Researcher: The target is a DUF4240 domain-containing protein from Bacteroidota, with this sequence: MFKRFFQKQNSNKISKVDYWKKWELYELFDDLHKSEAIINNIKNNDEAFINFKNDFIEELYEIEGDNVADFTRIWEWFKSAKEWEWFCGEEGSELRTNIFRITDKWKRNQDFINGTKVSLNAEVGVVIEKKSDDDNYGQIRWDTDKEYDTEDWRGLFGSFLSSGGEIISQDYQFRFINDDGTMKKSSN

The starting design is a 63-residue minibinder: SVEVSPELAAELRAIILRKSGTQDEKVDELADAIGRSPLTEGKKEAALDEATVALIDVLRANQ

The predicted pose of the binder on its target:
Amino acid sequence: MFKRFFQKQNSNKISKVDYWKKWELYELFDDLHKSEAIINNIKNNDEAFINFKNDFIEELYEIEGDNVADFTRIWEWFKSAKEWEWFCGEEGSELRTNIFRITDKWKRNQDFINGTKVSLNAEVGVVIEKKSDDDNYGQIRWDTDKEYDTEDWRGLFGSFLSSGGEIISQDYQFRFINDDGTMKKSSN
Amino acid sequence: SVEVSPELAAELRAIILRKSGTQDEKVDELADAIGRSPLTEGKKEAALDEATVALIDVLRANQ
Repeated sequence: MFKRFFQKQNSNKISKVDYWKKWELYELFDDLHKSEAIINNIKNNDEAFINFKNDFIEELYEIEGDNVADFTRIWEWFKSAKEWEWFCGEEGSELRTNIFRITDKWKRNQDFINGTKVSLNAEVGVVIEKKSDDDNYGQIRWDTDKEYDTEDWRGLFGSFLSSGGEIISQDYQFRFINDDGTMKKSSN
Repeated sequence: SVEVSPELAAELRAIILRKSGTQDEKVDELADAIGRSPLTEGKKEAALDEATVALIDVLRANQ
């Protein structure tokens, strides 16, 4: 895999600062700390609340300590009103929405990994890994008879889904490509 | 969606519609144009995401 033709530019390498800007992590952690302040001020002796509060504080501590944090647990808690917002009420509603927006963008990029089968506008294909650059996302190789038919969504898989894209069954059988995106060999 | 000046919008559109250049080159040009704007950093990121999707849509239409 080649580095892009301007790889000598700092734009081809993702520093920690660039990664944090790309995934809006400064805003995410600001909102998570506001959430921590709210949950610490709630007076509630219910066991379910105490367990949630302890789990939240422990998870926040863990992800702050990680170089590349896993936001799956935060995503799960903030994706619906059944967790964070249930305990915190209307005061927590704006935080829930924004934390979910940021982590869902991240989560969609984790779900679009090498080998994920997708569709868009009657085309089907597979996510393949983009070789030798600093971006942590894949390209889509479409199931066509063209030797090269890839599409680079630049990690914007939330937009891909909003455009009508779908993740499809891993059992889907491609016509022209193998599951790894390489062309099928003619049988003779 | 992010509101941008008519001048920036025209510049972004010209980059997107230009026949020459790779996707990566155009994304860099879009980022540079947006980076020179007075938008906040969060709005710059959103504008770049929107312009990139528009570029992808044009590239798909031309295939």

How does it sit on the target?

Modeller: None of these binders has been made or tested; all structures and binding effects are predictions. From binder helix 2, Gln23 hydrogen-bonds to the backbone of target Asp152. Binder Asp24 lies near that same acid and forms a salt bridge with target Arg154, against which binder Val27 rests.

Along helix 3, binder Glu45 meets target Lys22 and sits near target Glu24, and both it and binder Asp49 pair with target Lys105. Binder Asp49, Thr52 and Ile56 cover a patch made of target Trp153, Arg154 and Leu156. Binder Arg60 lies against target Leu120 and forms salt bridges with target Glu123 and Glu151.

Researcher: The first trial is E25W, in binder helix 2. Is it worth it?

Modeller: Probably not; binding is predicted to fall. Binder Glu25 has no lasting contact with the target, and with tryptophan there the binder cannot be placed reliably. The contacts don't explain the loss. The starting design remains the current lead.

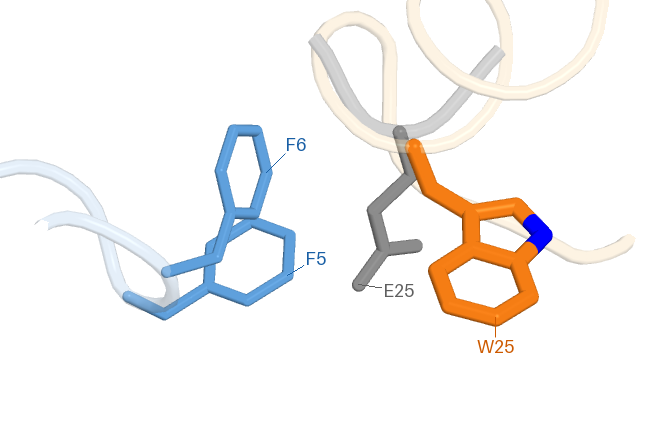
E25W laid onto the earlier pose, with the old side chain in gray, the new one in orange, and target Phe5 and Phe6 in blue. Here and below, any dashes link polar atoms that lie close in one sampled model; the text follows the consensus of the predictions, so the two can differ.

Researcher: Could V53A, in helix 3, weaken the interaction with the target?

Modeller: Yes, it is predicted to weaken it. Binder Val53 grazes target Trp153, Leu156 and Ser159, while the alanine variant has no dependable pose. Valine's branched side chain may fill space beside this largely nonpolar patch that a methyl group leaves empty. Valine stays.

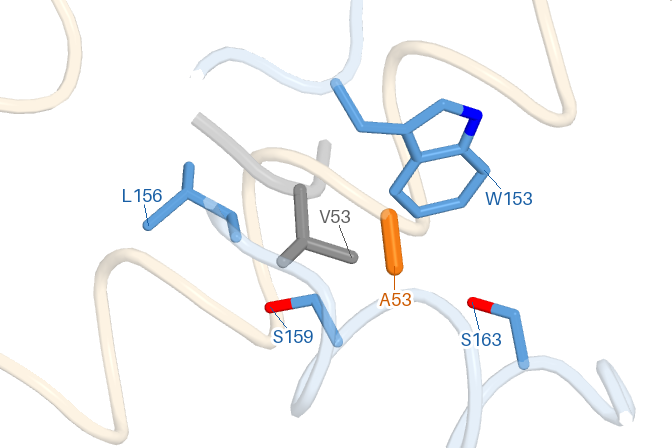
V53A with target Trp153, Leu156, Ser159 and Ser163.

Researcher: How does A46Q, also in helix 3, alter the way the binder recognises the target?

Modeller: Recognition is predicted to improve. Neither alanine nor glutamine holds a steady target contact in this comparison, so direct contacts offer no explanation. The binder does shift, perhaps into a better fit. This variant becomes the current lead.

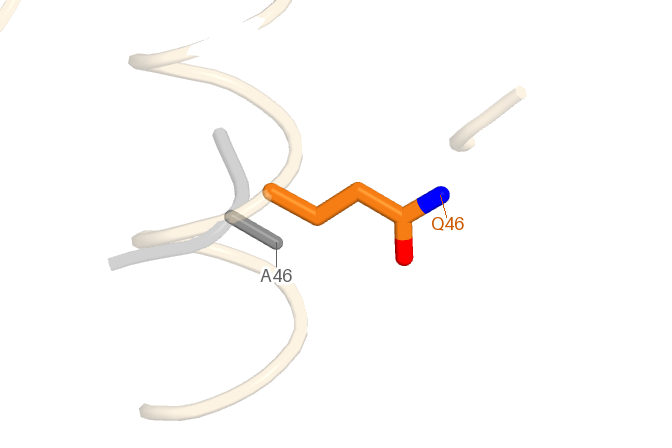
A46Q, with no target residue near enough to be drawn.

Researcher: With Gln46 in the binder, is binding tighter or looser after V53A?

Modeller: Much looser, by prediction. Binder Val53 now brushes target Ser163 as well as Trp153, Leu156 and Ser159, and alanine again leaves the pose uncertain. A loss in both backgrounds suggests that this valine matters more than its light contacts imply, so it is kept.

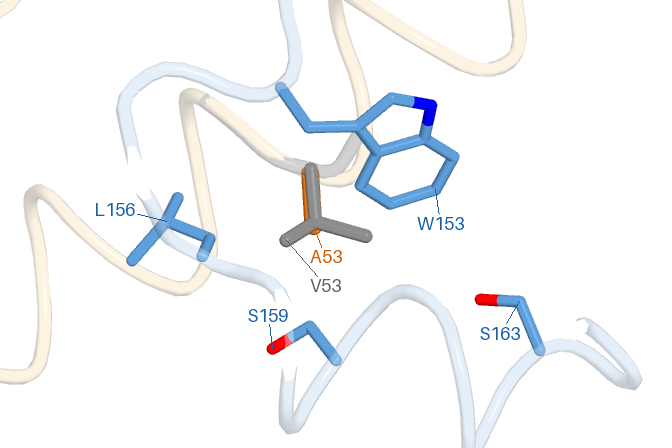
V53A laid onto the earlier pose, with target Trp153, Leu156, Ser159 and Ser163.

Researcher: I'm thinking about D49W, in the middle of binder helix 3. Worth it?

Modeller: Probably not; binding is predicted to fall sharply. In the current lead, binder Asp49 rests against target Leu156. With tryptophan, no trustworthy arrangement emerges. The likely reason is that an indole ring is too bulky for this part of the interface. Aspartate stays.

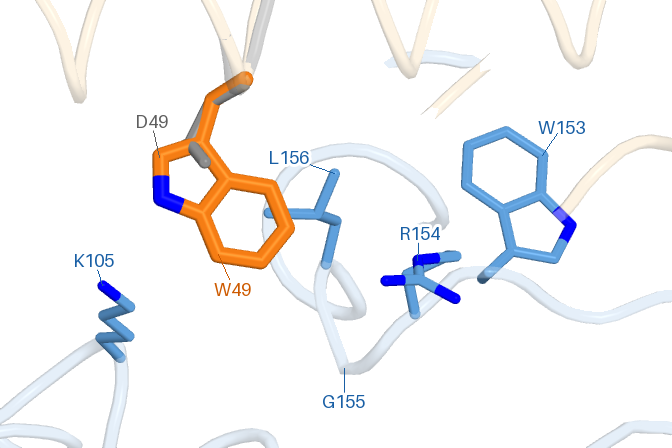
D49W laid onto the earlier pose, with target Lys105, Trp153, Arg154, Gly155 and Leu156.

Researcher: Could R60Q, near the end of helix 3, weaken the interaction?

Modeller: Yes, a large loss is expected. Binder Arg60 lies along target Leu120 and Glu151, and its charge pairs with target Glu123 and Glu151. Glutamine is shorter and neutral, so it cannot form those salt bridges, which may be why the variant has no clear pose. The current lead is unchanged.

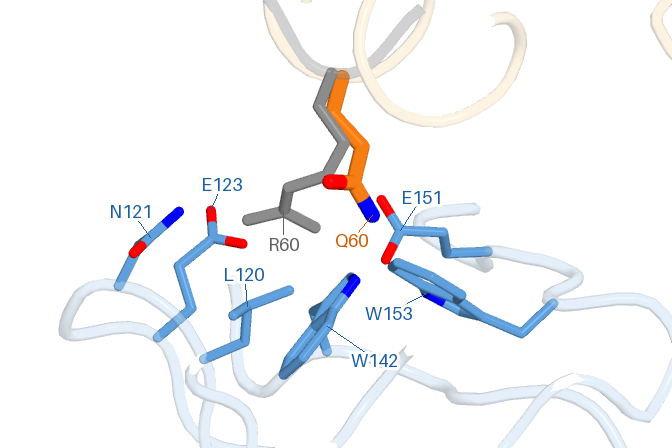
R60Q laid onto the earlier pose, with target residues including Leu120, Glu123 and Glu151.

Researcher: How does R60H, at the same position, alter recognition?

Modeller: Predicted recognition worsens greatly, and again the binder's placement is unresolved. Histidine is mostly uncharged at neutral pH and lacks arginine's reach toward target Glu123 and Glu151. Together, the two substitutions suggest that this acidic site wants a long, positive side chain. Binder Arg60 is retained.

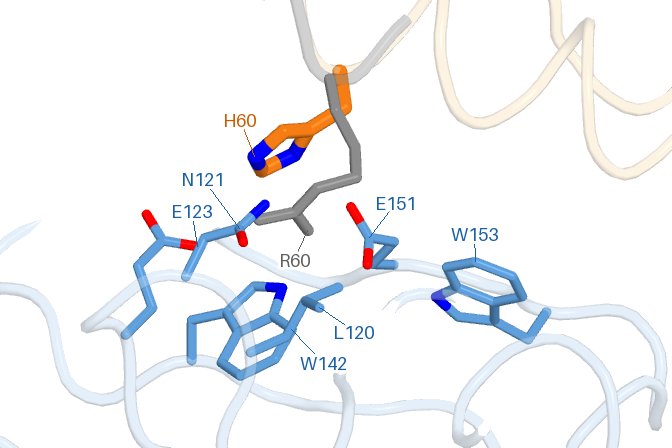
R60H laid onto the earlier pose, with target residues including Leu120, Glu123 and Glu151.

Researcher: Tighter or looser binding after Q63R, in the loop at the binder's C-terminus?

Modeller: Much tighter, as modelled. Binder Gln63 only skims target Glu151, whereas arginine forms salt bridges with target Glu123 and Asp149. The acidic cluster around binder Arg60 seems able to take another positive partner. Q63R joins A46Q in the current lead.

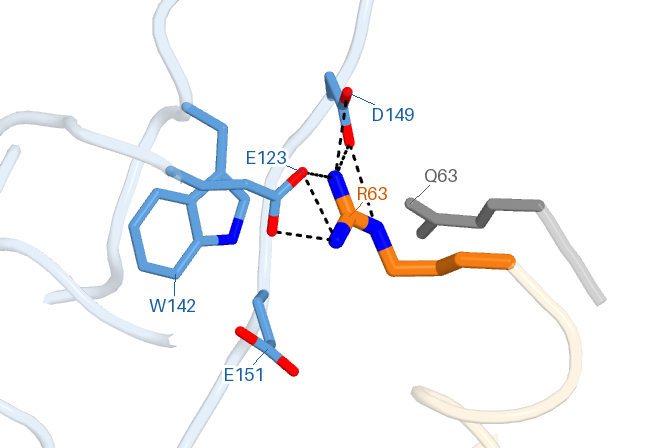
Q63R with target Glu123, Trp142, Asp149 and Glu151.

Researcher: Is Q23E, in binder helix 2, worth making?

Modeller: Probably not; a steep drop in binding is predicted. Binder Gln23 hydrogen-bonds to the backbone of target Asp152, while glutamate just lies against target Asp152 and Leu156. The pose also moves. Binder Thr22 and Asp24 settle against target Arg154, with Asp24 making a backbone-to-backbone hydrogen bond, and binder Val27 loses its contact there. The like-charge approaches of binder Asp24 to target Asp152 and binder Glu45 to target Glu24 disappear.

Those apparent benefits don't compensate. Glutamate has no amide to donate a hydrogen bond and brings negative charge beside an aspartate, which plausibly accounts for the loss. Glutamine stays.

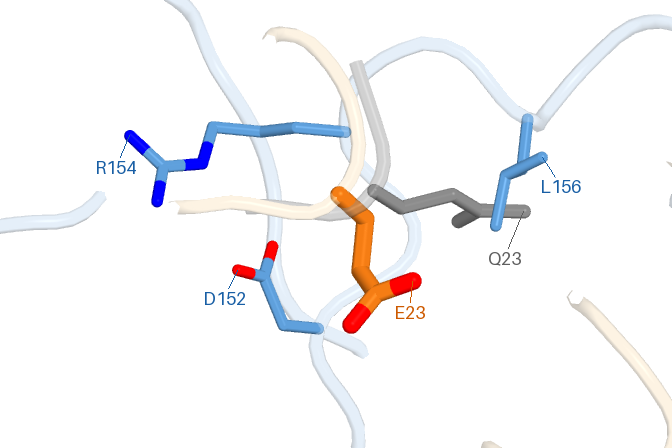
Q23E with the old binder laid onto the new pose, beside target Asp152, Arg154 and Leu156.

Researcher: Could D57L, in helix 3, weaken the interaction?

Modeller: Unlikely; it is predicted to strengthen it. Binder Asp57 has no stable partner on the target, and leucine makes glancing contact with target Trp153 and Ser163. With so little new packing, the benefit may come from removing a charge beside a nonpolar patch. D57L is carried into the current lead.

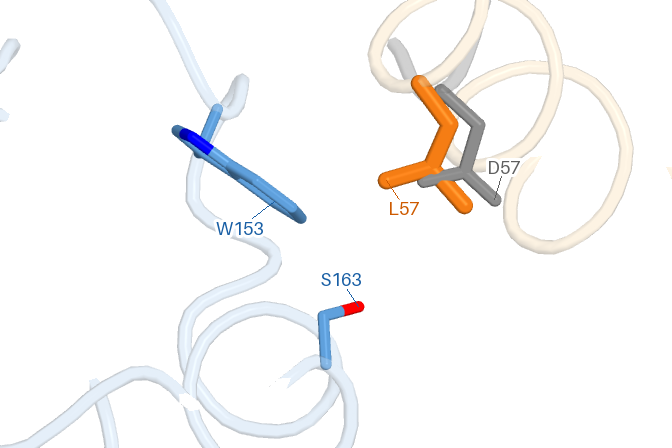
D57L with target Trp153 and Ser163.

Researcher: What does D24G, in helix 2, do to recognition?

Modeller: Recognition is predicted to be about unchanged. Binder Asp24 forms a salt bridge with target Arg154 but also sits near the negative target Asp152. Glycine keeps only a faint contact with that arginine. Losing an attraction and a repulsion together may roughly cancel. The current lead keeps aspartate.

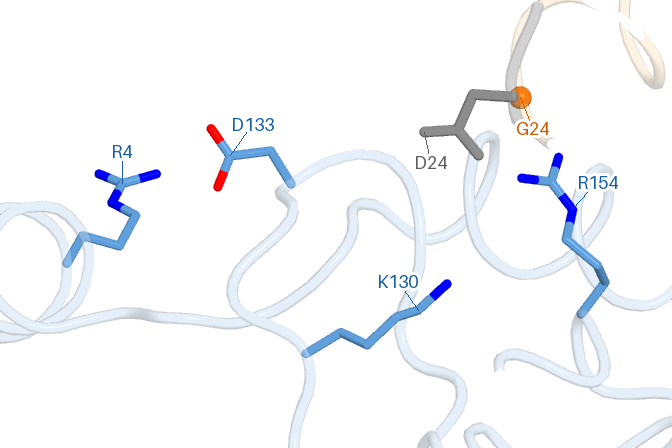
D24G with target Arg4, Lys130, Asp133 and Arg154.

Researcher: Tighter or looser after L57A, back in helix 3?

Modeller: Neither, really, in the prediction. Alanine gives up binder Leu57's light contacts with target Trp153 and Ser163 at no evident cost. That supports the idea that D57L helps mainly by removing aspartate. Leucine stays in the current lead.

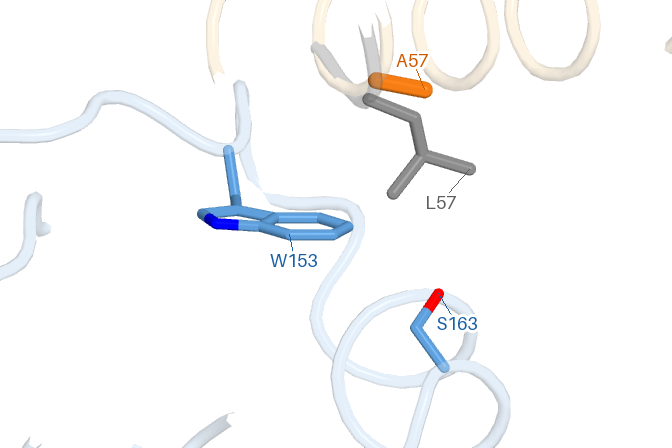
L57A with target Trp153 and Ser163.

Researcher: What about D49E in the same helix? Worth it?

Modeller: Probably not; weaker binding is predicted. In the current lead, binder Asp49 pairs with target Lys105 and rests on target Leu156. Glutamate keeps both and adds packing and a salt bridge with target Arg101, but it also comes close to target Glu24. That repulsion, or the cost of ordering a longer side chain, may outweigh the added bridge. The substitution is not kept.

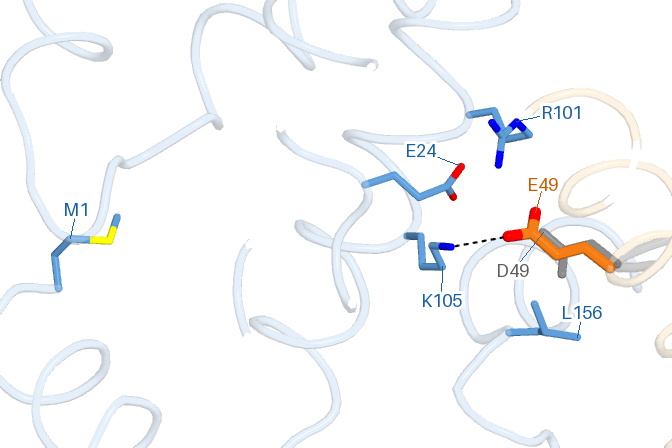
D49E with target Met1, Glu24, Arg101, Lys105 and Leu156.

Researcher: Could E45Y, earlier in helix 3, weaken the interaction?

Modeller: Unlikely; binding is expected to stay similar. Binder Glu45 lies against target Glu24 despite their like charges. Tyrosine preserves the contact without the charge, but binder Asp49 now sits near target Glu24, so the repulsion may simply have moved. The current lead stands.

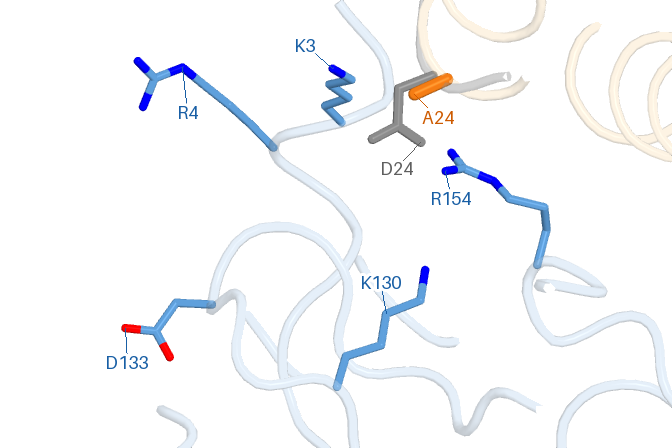
D24A with target Lys3, Arg4, Lys130, Asp133 and Arg154.

Researcher: Before going on, the trial that precedes E45Y is D24A, in helix 2, on the same current lead. How does it alter recognition?

Modeller: Predicted recognition is essentially unchanged, as it is for E45Y. Alanine has no lasting target contact, so binder Asp24's salt bridge with target Arg154 and its closeness to target Asp152 both go. As with glycine, the aspartate appears to contribute little on balance. Neither D24A nor E45Y is carried forward.

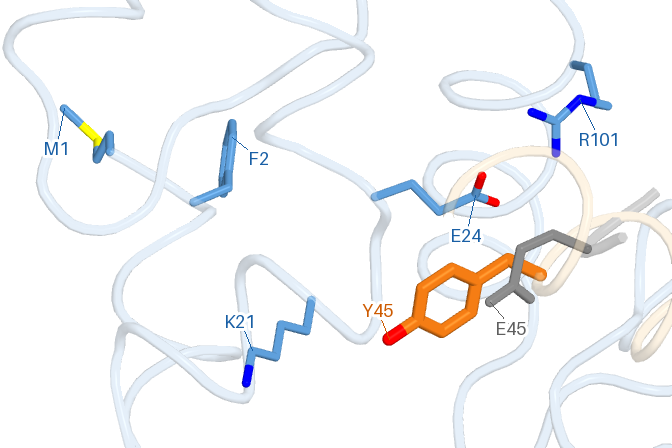
E45Y with target Met1, Phe2, Lys21, Glu24 and Arg101.

Researcher: Tighter or looser binding after D49Q, in helix 3?

Modeller: Neither, really, as computed. Glutamine loses binder Asp49's salt bridge with target Lys105, stays against target Leu156 and reaches target Arg101. Nearby, binder Glu45 trades its packing against target Glu24 for Arg101, binder Gln46 loses a contact it has with that arginine in the current lead, and binder Thr52 leaves target Arg154.

The salt bridge therefore seems replaceable. Since glutamine is about the size of glutamate, the D49E loss looks more like misplaced charge than excess length. Aspartate remains.

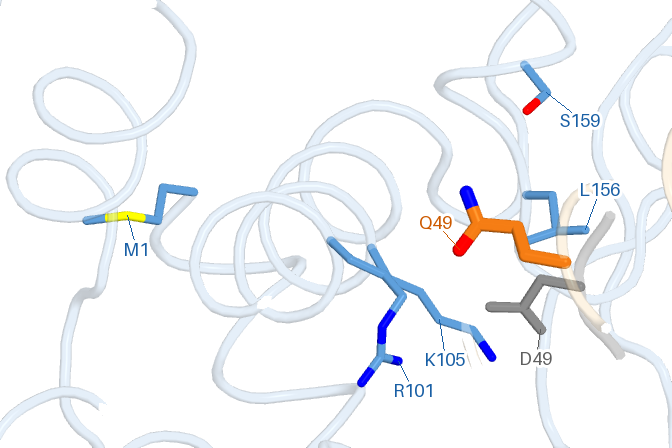
D49Q with target Met1, Arg101, Lys105, Leu156 and Ser159.

Researcher: I'm thinking about Q23R, in binder helix 2. Worth it?

Modeller: Probably not; binding is predicted to fall a long way. Arginine lies against target Asp152 and forms a salt bridge with it, but loses binder Gln23's hydrogen bond to the backbone and comes near the positive target Lys130 and Arg154. Both charged replacements lose that hydrogen bond and fare badly, which suggests that the neutral amide is what suits this site. Glutamine is kept.

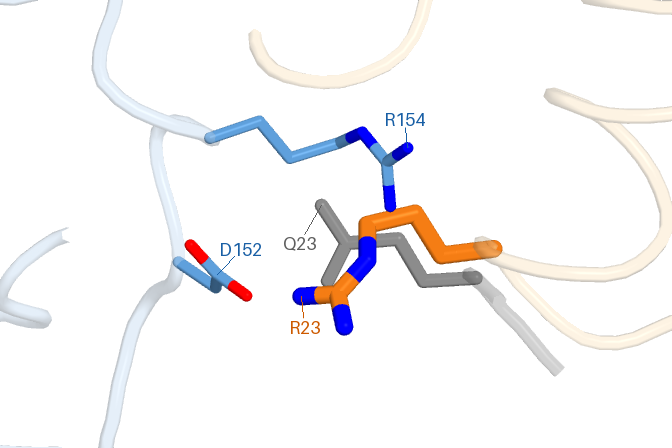
Q23R with target Asp152 and Arg154.

Researcher: Which design ranks best overall?

Modeller: The one carrying A46Q, D57L and Q63R. It is predicted to bind far better than the start, and its interface is modelled with confidence. Its sequence is: SVEVSPELAAELRAIILRKSGTQDEKVDELADAIGRSPLTEGKKEQALDEATVALILVLRANR

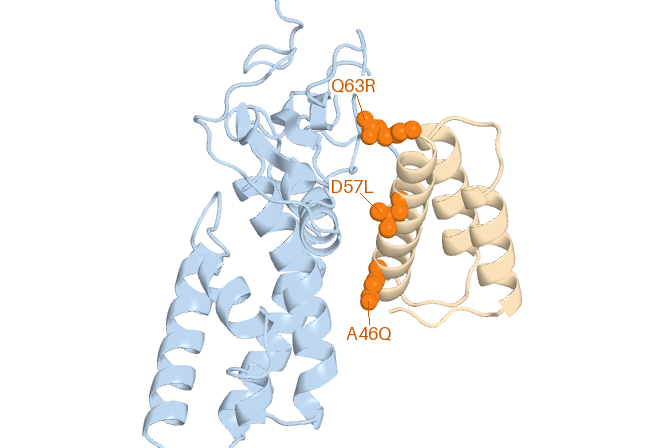
The whole final complex, with the target in pale blue, the binder in pale orange and the side chains that differ from the start as orange spheres.

Researcher: So what does this target want from a binder?

Modeller: The predictions favor arginines at binder positions 60 and 63, facing the acidic cluster of target Glu123, Asp149 and Glu151, and glutamine at binder position 23, bonded to the backbone of target Asp152. They favor valine at binder position 53, against target Leu156 and Ser159. Binder Val27, Thr52 and Ile56 also cover the patch of target Trp153, Arg154 and Leu156, though no trial varies them.

Elsewhere on the binder, they favor glutamine over alanine at 46, where it ends up against target Arg101, leucine or alanine over aspartate at 57, and aspartate or glutamine at 49. Position 24 tolerates glycine or alanine, and 45 tolerates tyrosine.

They argue against either charge at 23, tryptophan at 25 or 49, glutamate at 49, alanine at 53, and shorter, neutral side chains at 60. A new salt bridge is predicted to pay off at the acidic cluster, but not where it also brings like charges together or displaces the backbone hydrogen bond.